The target is small glutamine-rich tetratricopeptide repeat-containing protein 2 from Saccharomyces cerevisiae.

Target sequence: MAHHHHHHVDDDDMMSASKEEIAALIVNYFSSIVEKKEISEDGADSLNVAMDCISEAFGFEREAVSGILGKSEFKGQHLADILNSASRVPES

Starting nanobody, numbered sequentially along the chain: EVQLQASGGGLVQAGGSLRLSCAASRSLDRFYKMGWYRQAPGKQRELVASIILRRRKFYPDSVKGRFAISRDNAENTVYLQMNSLKPEDTAVYYCNTRDYSGRNFWGQGTQVTVSS

Backbone model:
């Protein structure tokens, strides 16, 4: 009995992150930096302003970031985690 | 403590204009962002105008060209000028400010009703 392969849309479909998803990842990262106090108080004030400026430029409110990321392929992943799991230049 | 008082709502015919005011109990300079939101019955609250750092104004396409946000530091007041009003603009309108630490402050709503 021969098994049959079906030529079909498969797991190789490339999904590109939208500009809004990328912006949301950046805002989420900055939000975590402020929350974890990994930057000075003056820096945190600057990041609060920057987060709103970035969000507005991409047409979403800063408070919508978790909803955007929860519906995306990234599903709540943080930018740092995504980058750490991506390819690194091999040491040679 | 920050208190915001929104006013200027009312009943207006389609094509008409209204100006909403939002008086703050503190200097506007302590806020980097100010905005107006609206919420119609059964709908989510949506942003209709914002201003960041006194200059960067944003409007969604539904109101762009009809609504204008402005501020008056001497009176600690933010305004929303609404022109060419449509029945779909009917909602409770809220003002909001955000300080540099990221805290949001909300005013009471003011009802805007646009009749056809």
């Amino acid at each position: 009995m021969a098994h049959h392969h079906h030529h079909h849309v498969d797991d190789d479909d490339m999904m590109s992150a939208s500009k809004e998803e990328i912006a949301a990842l950046i805002v989420n990262y900055f939000s975590s930096i402020v929350e974890k106090k990994e930057i000075s108080e003056d820096g945190a004030d600057s990041l609060n302003v920057a987060m709103d400026c970035i969000s507005e430029a991409f047409g979403f409110e800063r408070e919508a970031v978790s909803g955007i990321l929860g519906k995306s392929e990234f599903k709540g992943q943080h930018l740092a985690d995504i980058l750490n799991s991506a390819s690194r230049v091999p040491e040679s | 403590e920050v208190q915001l008082q929104a006013s200027g709502g009312g009943l207006v015919q389609a094509g008409g204009s209204l100006r909403l005011s939002c008086a703050a109990s503190r200097s506007l300079d302590r806020f980097y962002k100010m905005g107006w939101y609206r919420q119609a019955p059964g709908k989510q609250r949506e942003l209709v105008a914002s201003i960041i750092l006194r200059r960067r104004k944003f409007y969604p396409d539904s109101v762009k060209g009809r609504f204008a946000i402005s501020r008056d530091n001497a009176e600690n007041t933010v305004y929303l000028q609404m022109n060419s009003l449509k029945p779909e603009d009917t909602a409770v309108y809220y003002c909001n400010t955000r300080d540099y630490s990221g805290r949001n402050f909300w005013g009471q709503g003011t009802q805007v009703t646009v009749s056809s």

All structures and binding outcomes here are computer predictions, not measurements.

The first variant is Y32N+R98Y. In CDR1, Y32 lies against target V49 and D52 and hydrogen bonds to D52, R62 and the N48 backbone. In CDR3, R98 forms salt bridges with target D52 and E63. The variant is predicted to bind far worse than the starting design, which remains the current lead. No reliable pose emerges. Losing both an aromatic ring and a positive charge beside target D52 is a plausible cause, though either substitution could dominate.

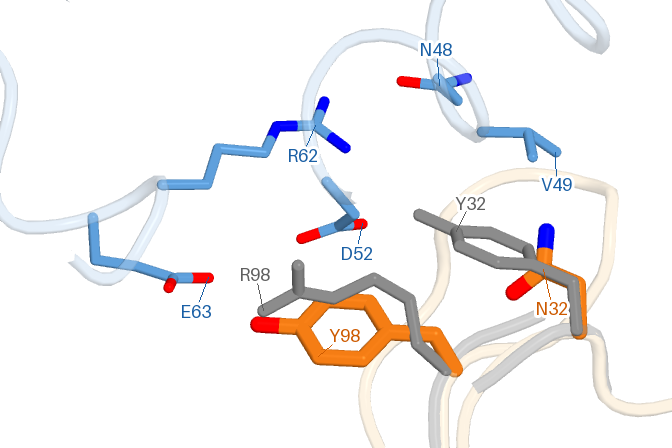
Y32N+R98Y overlaid on the earlier pose near target N48, V49, D52, R62 and E63, with old side chains gray, new ones orange and target residues blue. These views use one predicted model apiece and draw its polar contacts as dashes; a bond that most other predictions lack is treated as absent in the text.

Next is F58W+G102M. F58 in CDR2 rests on target E56, while G102 in CDR3 only grazes target N48. Predicted binding is reduced, and the starting design stays. The variant has no dependable placement on the target. Both replacements are bulkier, so crowding at either site is possible.

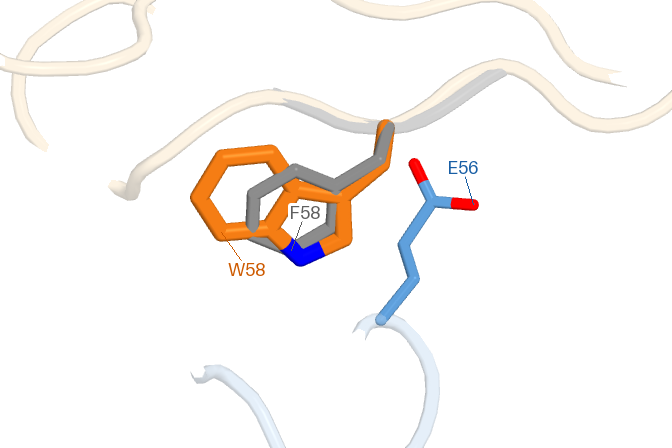
F58W overlaid on the earlier pose beside target E56.

R56Q+F58L changes CDR2, where R56 makes only marginal contact with target C53 and E56, and F58 leans on that same glutamate. This pair is predicted to stabilize the complex and becomes the current lead. Q56 hydrogen bonds to the backbone of target C53, and L58 packs against target E56, G59 and F60. Binder K33 gains salt bridges to target E56 and E61, although it stops packing on D52, and binder L53 loses target V49. The smaller side chains may let CDR2 settle closer to the end of the target helix, but their contributions cannot be separated.

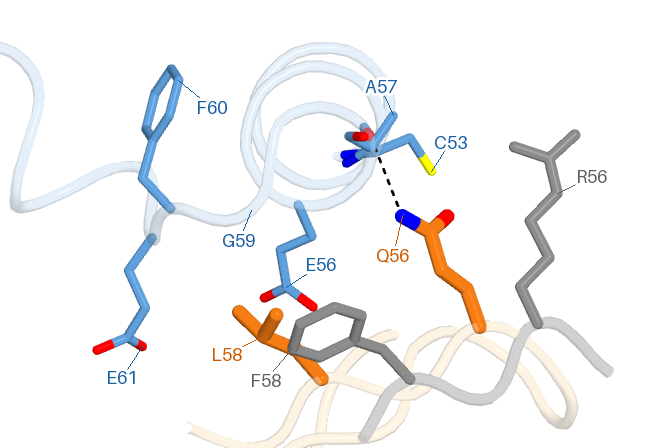
R56Q+F58L with target C53, E56, A57, G59, F60 and E61.

Q56H+R98Y+S101N alters the Q56 that bonds to the target C53 backbone, the R98 that pairs with target D52 and E63, and S101 in CDR3, which has a backbone hydrogen bond to target N48. It is predicted to be strongly deleterious and is dropped. The binding mode is uncertain. R98Y has now appeared in two large losses, suggesting that this acidic spot needs a positive charge, although the substitution is not isolated.

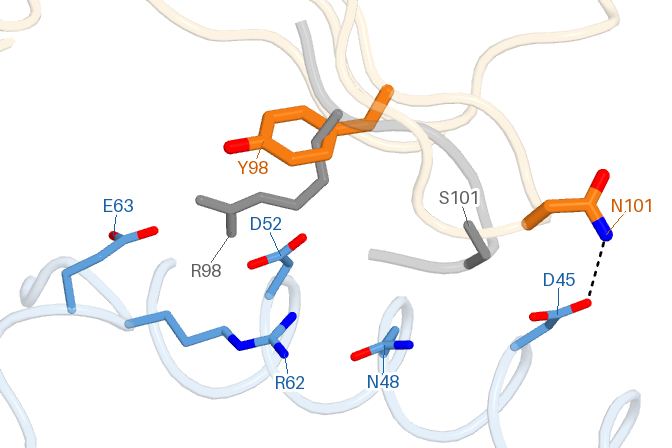
R98Y+S101N near target D45, N48, D52, R62 and E63.

In K33R+G102N, the CDR1 lysine being replaced forms salt bridges with target D52, E56 and E61, and the glycine hardly reaches target N48. Predicted binding is improved, so both substitutions join the current lead. R33 keeps the bridges to target E56 and E61 and packs against D52 and E56. N102 packs on target N48 and hydrogen bonds to R62. Arginine's broad charged group and asparagine's added polar reach plausibly outweigh what is lost: the Y32 bond to the target N48 backbone, and the packing of binder Y37 on target E61 and binder Y100 on target V49.

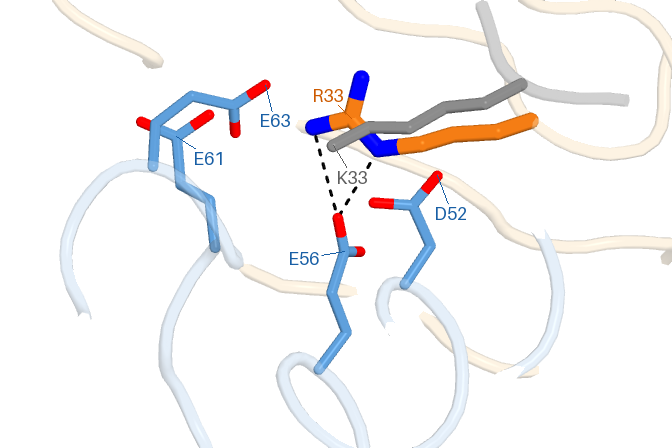
K33R among target D52, E56, E61 and E63.

S50Y+L58H returns to CDR2. S50 hydrogen bonds to target E56, and L58 covers target E56, G59 and F60. The variant is predicted to destabilize the complex greatly, leaving the current lead in place. With no trustworthy pose, the reason is a guess: tyrosine may not fit where serine did, and histidine is a more polar, less pliable partner than leucine for this surface.

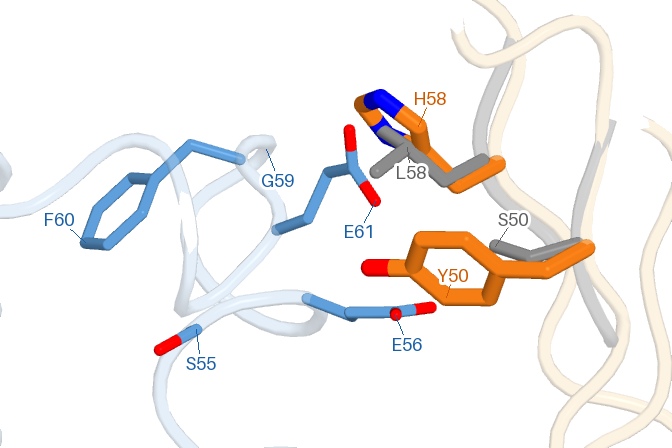
S50Y+L58H overlaid on the earlier pose near target S55, E56, G59, F60 and E61.

D29F+L53F+R55D changes one CDR1 residue and two CDR2 residues, none in steady contact with the target. It is predicted to bind much worse and is set aside. It yields no convincing pose, and the earlier contacts do not explain the loss.

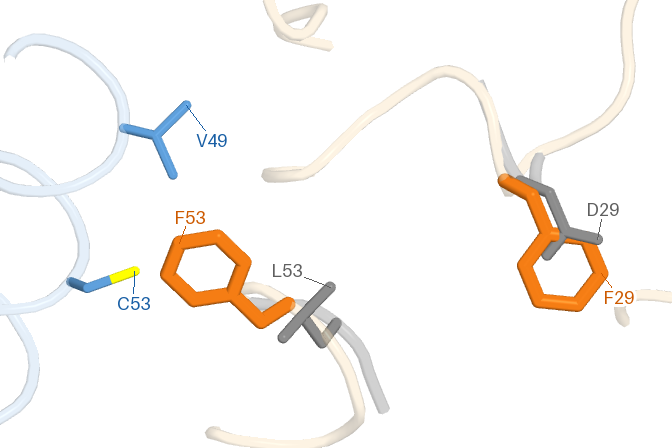
D29F+L53F overlaid on the earlier pose, with target V49 and C53.

With I52F+L58Y, the residues replaced are binder I52 in CDR2, which sits on target D52, C53 and E56, and L58, which sits on target E56, G59 and F60. Predicted binding is sharply reduced, so neither substitution is kept. The model cannot place the variant with confidence. Rigid rings may be too large for surfaces that branched aliphatic side chains already cover well.

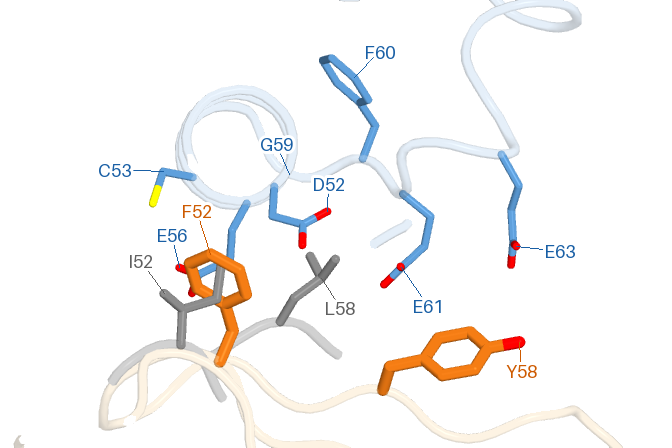
I52F+L58Y near target D52, C53, E56, G59, F60 and E61.

R30D+L53F+R54D involves R30 in CDR1 and L53 and R54 in CDR2, all without a lasting target contact. The combination is predicted to be beneficial and becomes the current lead. F53 just brushes target V49 and C53, and neither aspartate engages the target, so contacts explain little. Trading arginines for aspartates near an acidic target is not an obvious gain, and an effect on loop shape is only a possibility. L53F was also in the unfavorable D29F+L53F+R55D, so it cannot simply take the credit.

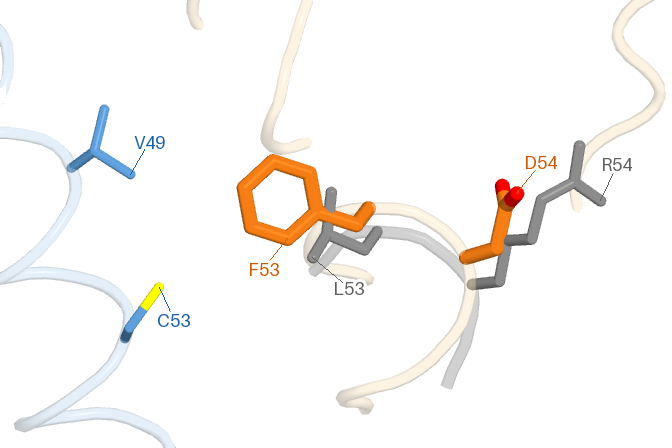
L53F+R54D with target V49 and C53.

Y32F+F53S+N102E touches all three CDRs. Y32 packs on target V49 and D52 and hydrogen bonds to D52, F53 skims target V49 and C53, and N102 contacts target N48 and R62. The variant is predicted to bind far worse and is discarded. No clear pose is found. Phenylalanine lacks the hydroxyl that can bond to target D52, serine gives up hydrophobic surface, and glutamate is longer than asparagine and charged. Any of these could matter.

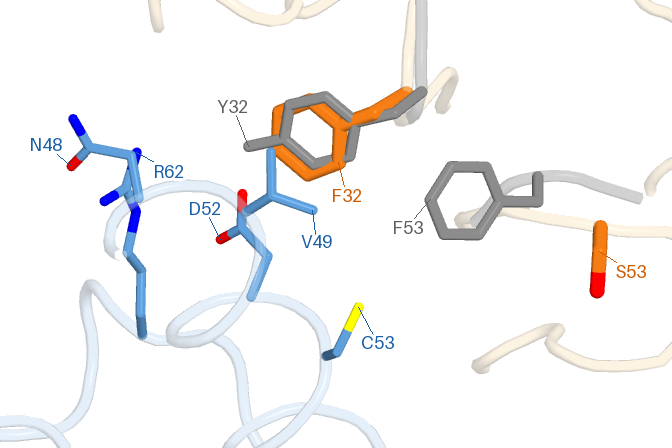
Y32F+F53S overlaid on the earlier pose near target N48, V49, D52, C53 and R62.

M34L+R55D replaces a CDR1 methionine and a CDR2 arginine that make no consistent target contact. Predicted binding is essentially unchanged, and the current lead stands. L34 and D55 also stay off the target, which probably explains why even a charge reversal is tolerated.

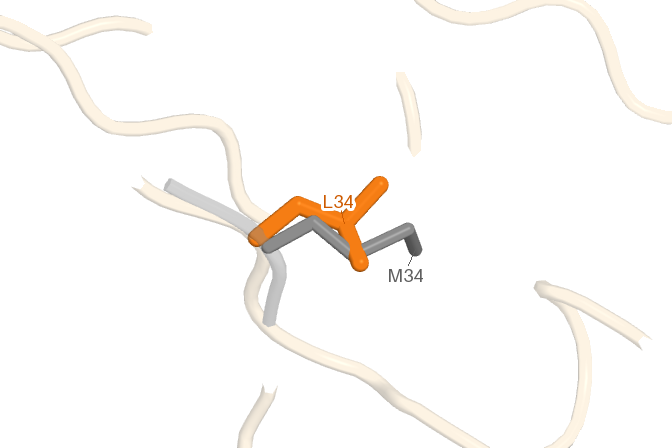
M34L, with no target residue close enough to draw.

In R33K+N102D, the outgoing R33 packs on target D52 and E56 and pairs with E56 and E61, while N102 packs on target N48 and bonds to R62. The pair is predicted to be neutral and is not adopted. K33 preserves the salt bridges but not the packing on target D52. D102 keeps the N48 packing and forms a salt bridge with target R62, yet sits close to the like charge of target D52, so attraction and repulsion may cancel. Either basic residue appears workable at binder position 33.

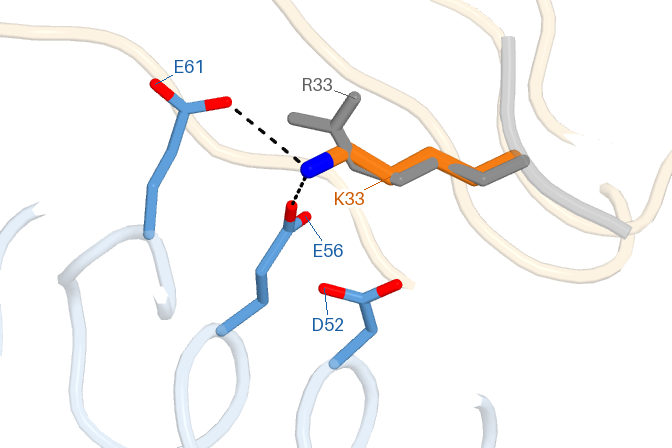
R33K beside target D52, E56 and E61.

D29F+M34L combines two CDR1 substitutions at residues with no regular hold on the target. It is predicted to bind about as well as the current lead, which is retained. Neither new side chain engages the target. Binder N102 picks up a hydrogen bond to target N48, evidently too little to matter overall.

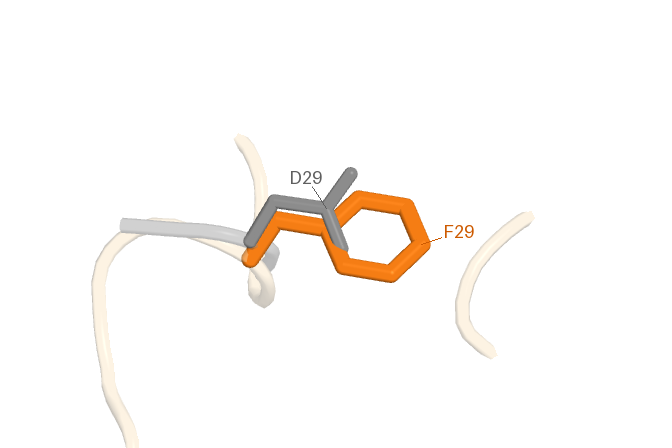
D29F, with no target residue within drawing range.

Y32M+S101V replaces the tyrosine on target V49 and D52, along with a serine that now lightly touches target D45. It is predicted to destabilize the complex severely and is not carried forward. There is no reliable pose to inspect. Methionine is hydrophobic but offers neither a ring nor a hydrogen bond donor for target D52, which fits the earlier losses involving Y32. Valine might also disturb CDR3.

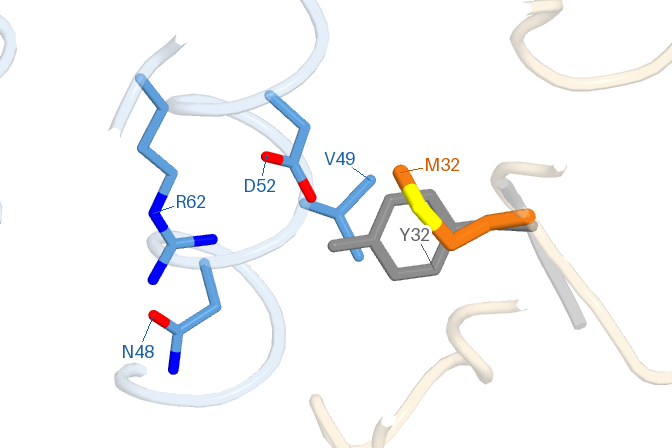
Y32M near target N48, V49, D52 and R62.

D29F+R55D pairs substitutions in CDR1 and CDR2, again at residues without steady target contacts. Predicted binding is about the same, so the current lead holds. Both positions remain clear of the target. This makes the large loss with D29F+L53F+R55D instructive: the same three residues are tolerated together here, in a lead that also carries R30D and R54D. Their predicted effect seems to depend on the surrounding sequence.

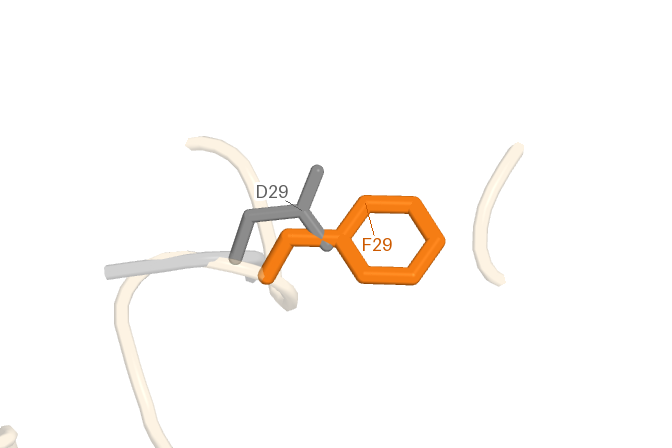
D29F, with no target residue near enough to show.

R33Y+L58H+N102S replaces R33, which pairs with target E56 and E61, L58, which lies over target E56, G59 and F60, and N102, which meets target N48 and R62. The variant is predicted to be highly deleterious and is dropped. Its pose is unresolved. Tyrosine cannot form the salt bridges, serine may fall short of target R62, and L58H appears in another large loss, so the blame may be shared.

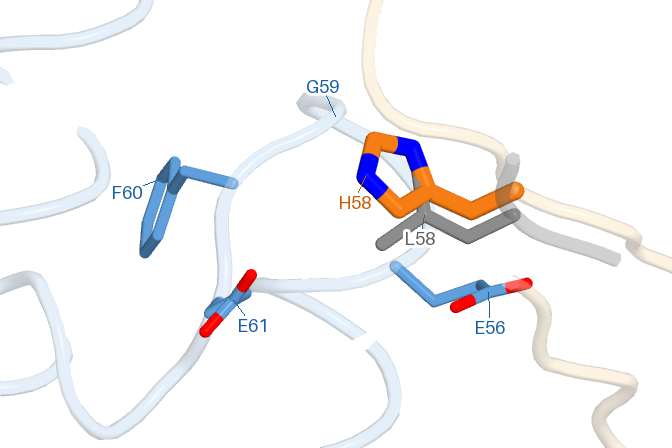
L58H beside target E56, G59, F60 and E61.

Y32H+S50N+I52V changes Y32, which sits on target V49 and bonds to D52, S50, which bonds to target E56, and I52, which spans target D52, C53 and E56. It is predicted to bind worse, and the current lead is kept. H32 reproduces the tyrosine's packing and hydrogen bond. N50, however, loses the bond to target E56 and only grazes E56 and E61, while the shorter V52 packs on E56 alone. The thinner CDR2 contact is the likelier cause.

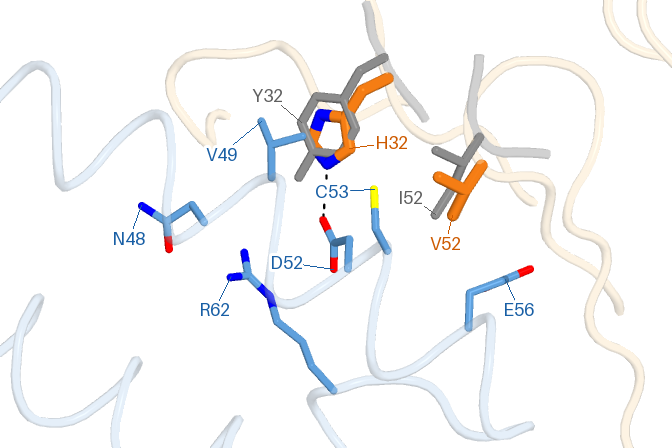
Y32H+I52V near target N48, V49, D52, C53, E56 and R62.

The best design overall carries R30D+K33R+L53F+R54D+R56Q+F58L+G102N. It is predicted to bind far better than the starting nanobody, with moderate confidence in the modelled interface.

Final sequence: EVQLQASGGGLVQAGGSLRLSCAASRSLDDFYRMGWYRQAPGKQRELVASIIFDRQKLYPDSVKGRFAISRDNAENTVYLQMNSLKPEDTAVYYCNTRDYSNRNFWGQGTQVTVSS

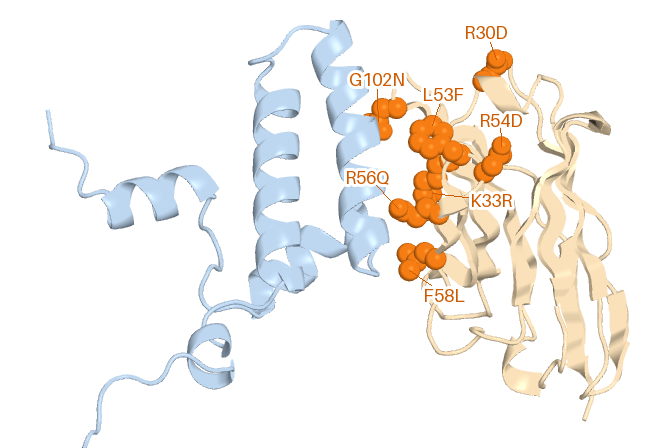
The final complex, with the target pale blue, the binder pale orange and side chains that differ from the start as orange spheres.

The predictions favor a binder that meets the target's acidic helix face and the following loop with well-placed positive charges: arginine or lysine at binder position 33 for target E56 and E61, and arginine at 98 for target D52 and E63. Position 32 appears to want a ring that covers target V49 and hydrogen bonds to D52, with tyrosine the best supported. Compact aliphatic side chains suit the packing sites, with binder I52 over target D52, C53 and E56, and binder L58 over target E56, G59 and F60.

Polar residues complete the modelled interface. Binder S50 bonds to target E56, Q56 bonds to the target C53 backbone and packs on A57, and N102 reaches target N48 and R62, where aspartate also seems acceptable. Framework Y37 and L47 stay against target E61. Binder positions 29, 34 and 55 offer little predicted gain.

The predictions argue against removing the charge at binder 33 or 98, losing the ring or its donor group at 32, enlarging 50, changing the size of 52, and putting tryptophan, tyrosine or histidine at 58. Each warning comes from combined substitutions, so none is established for a single position alone.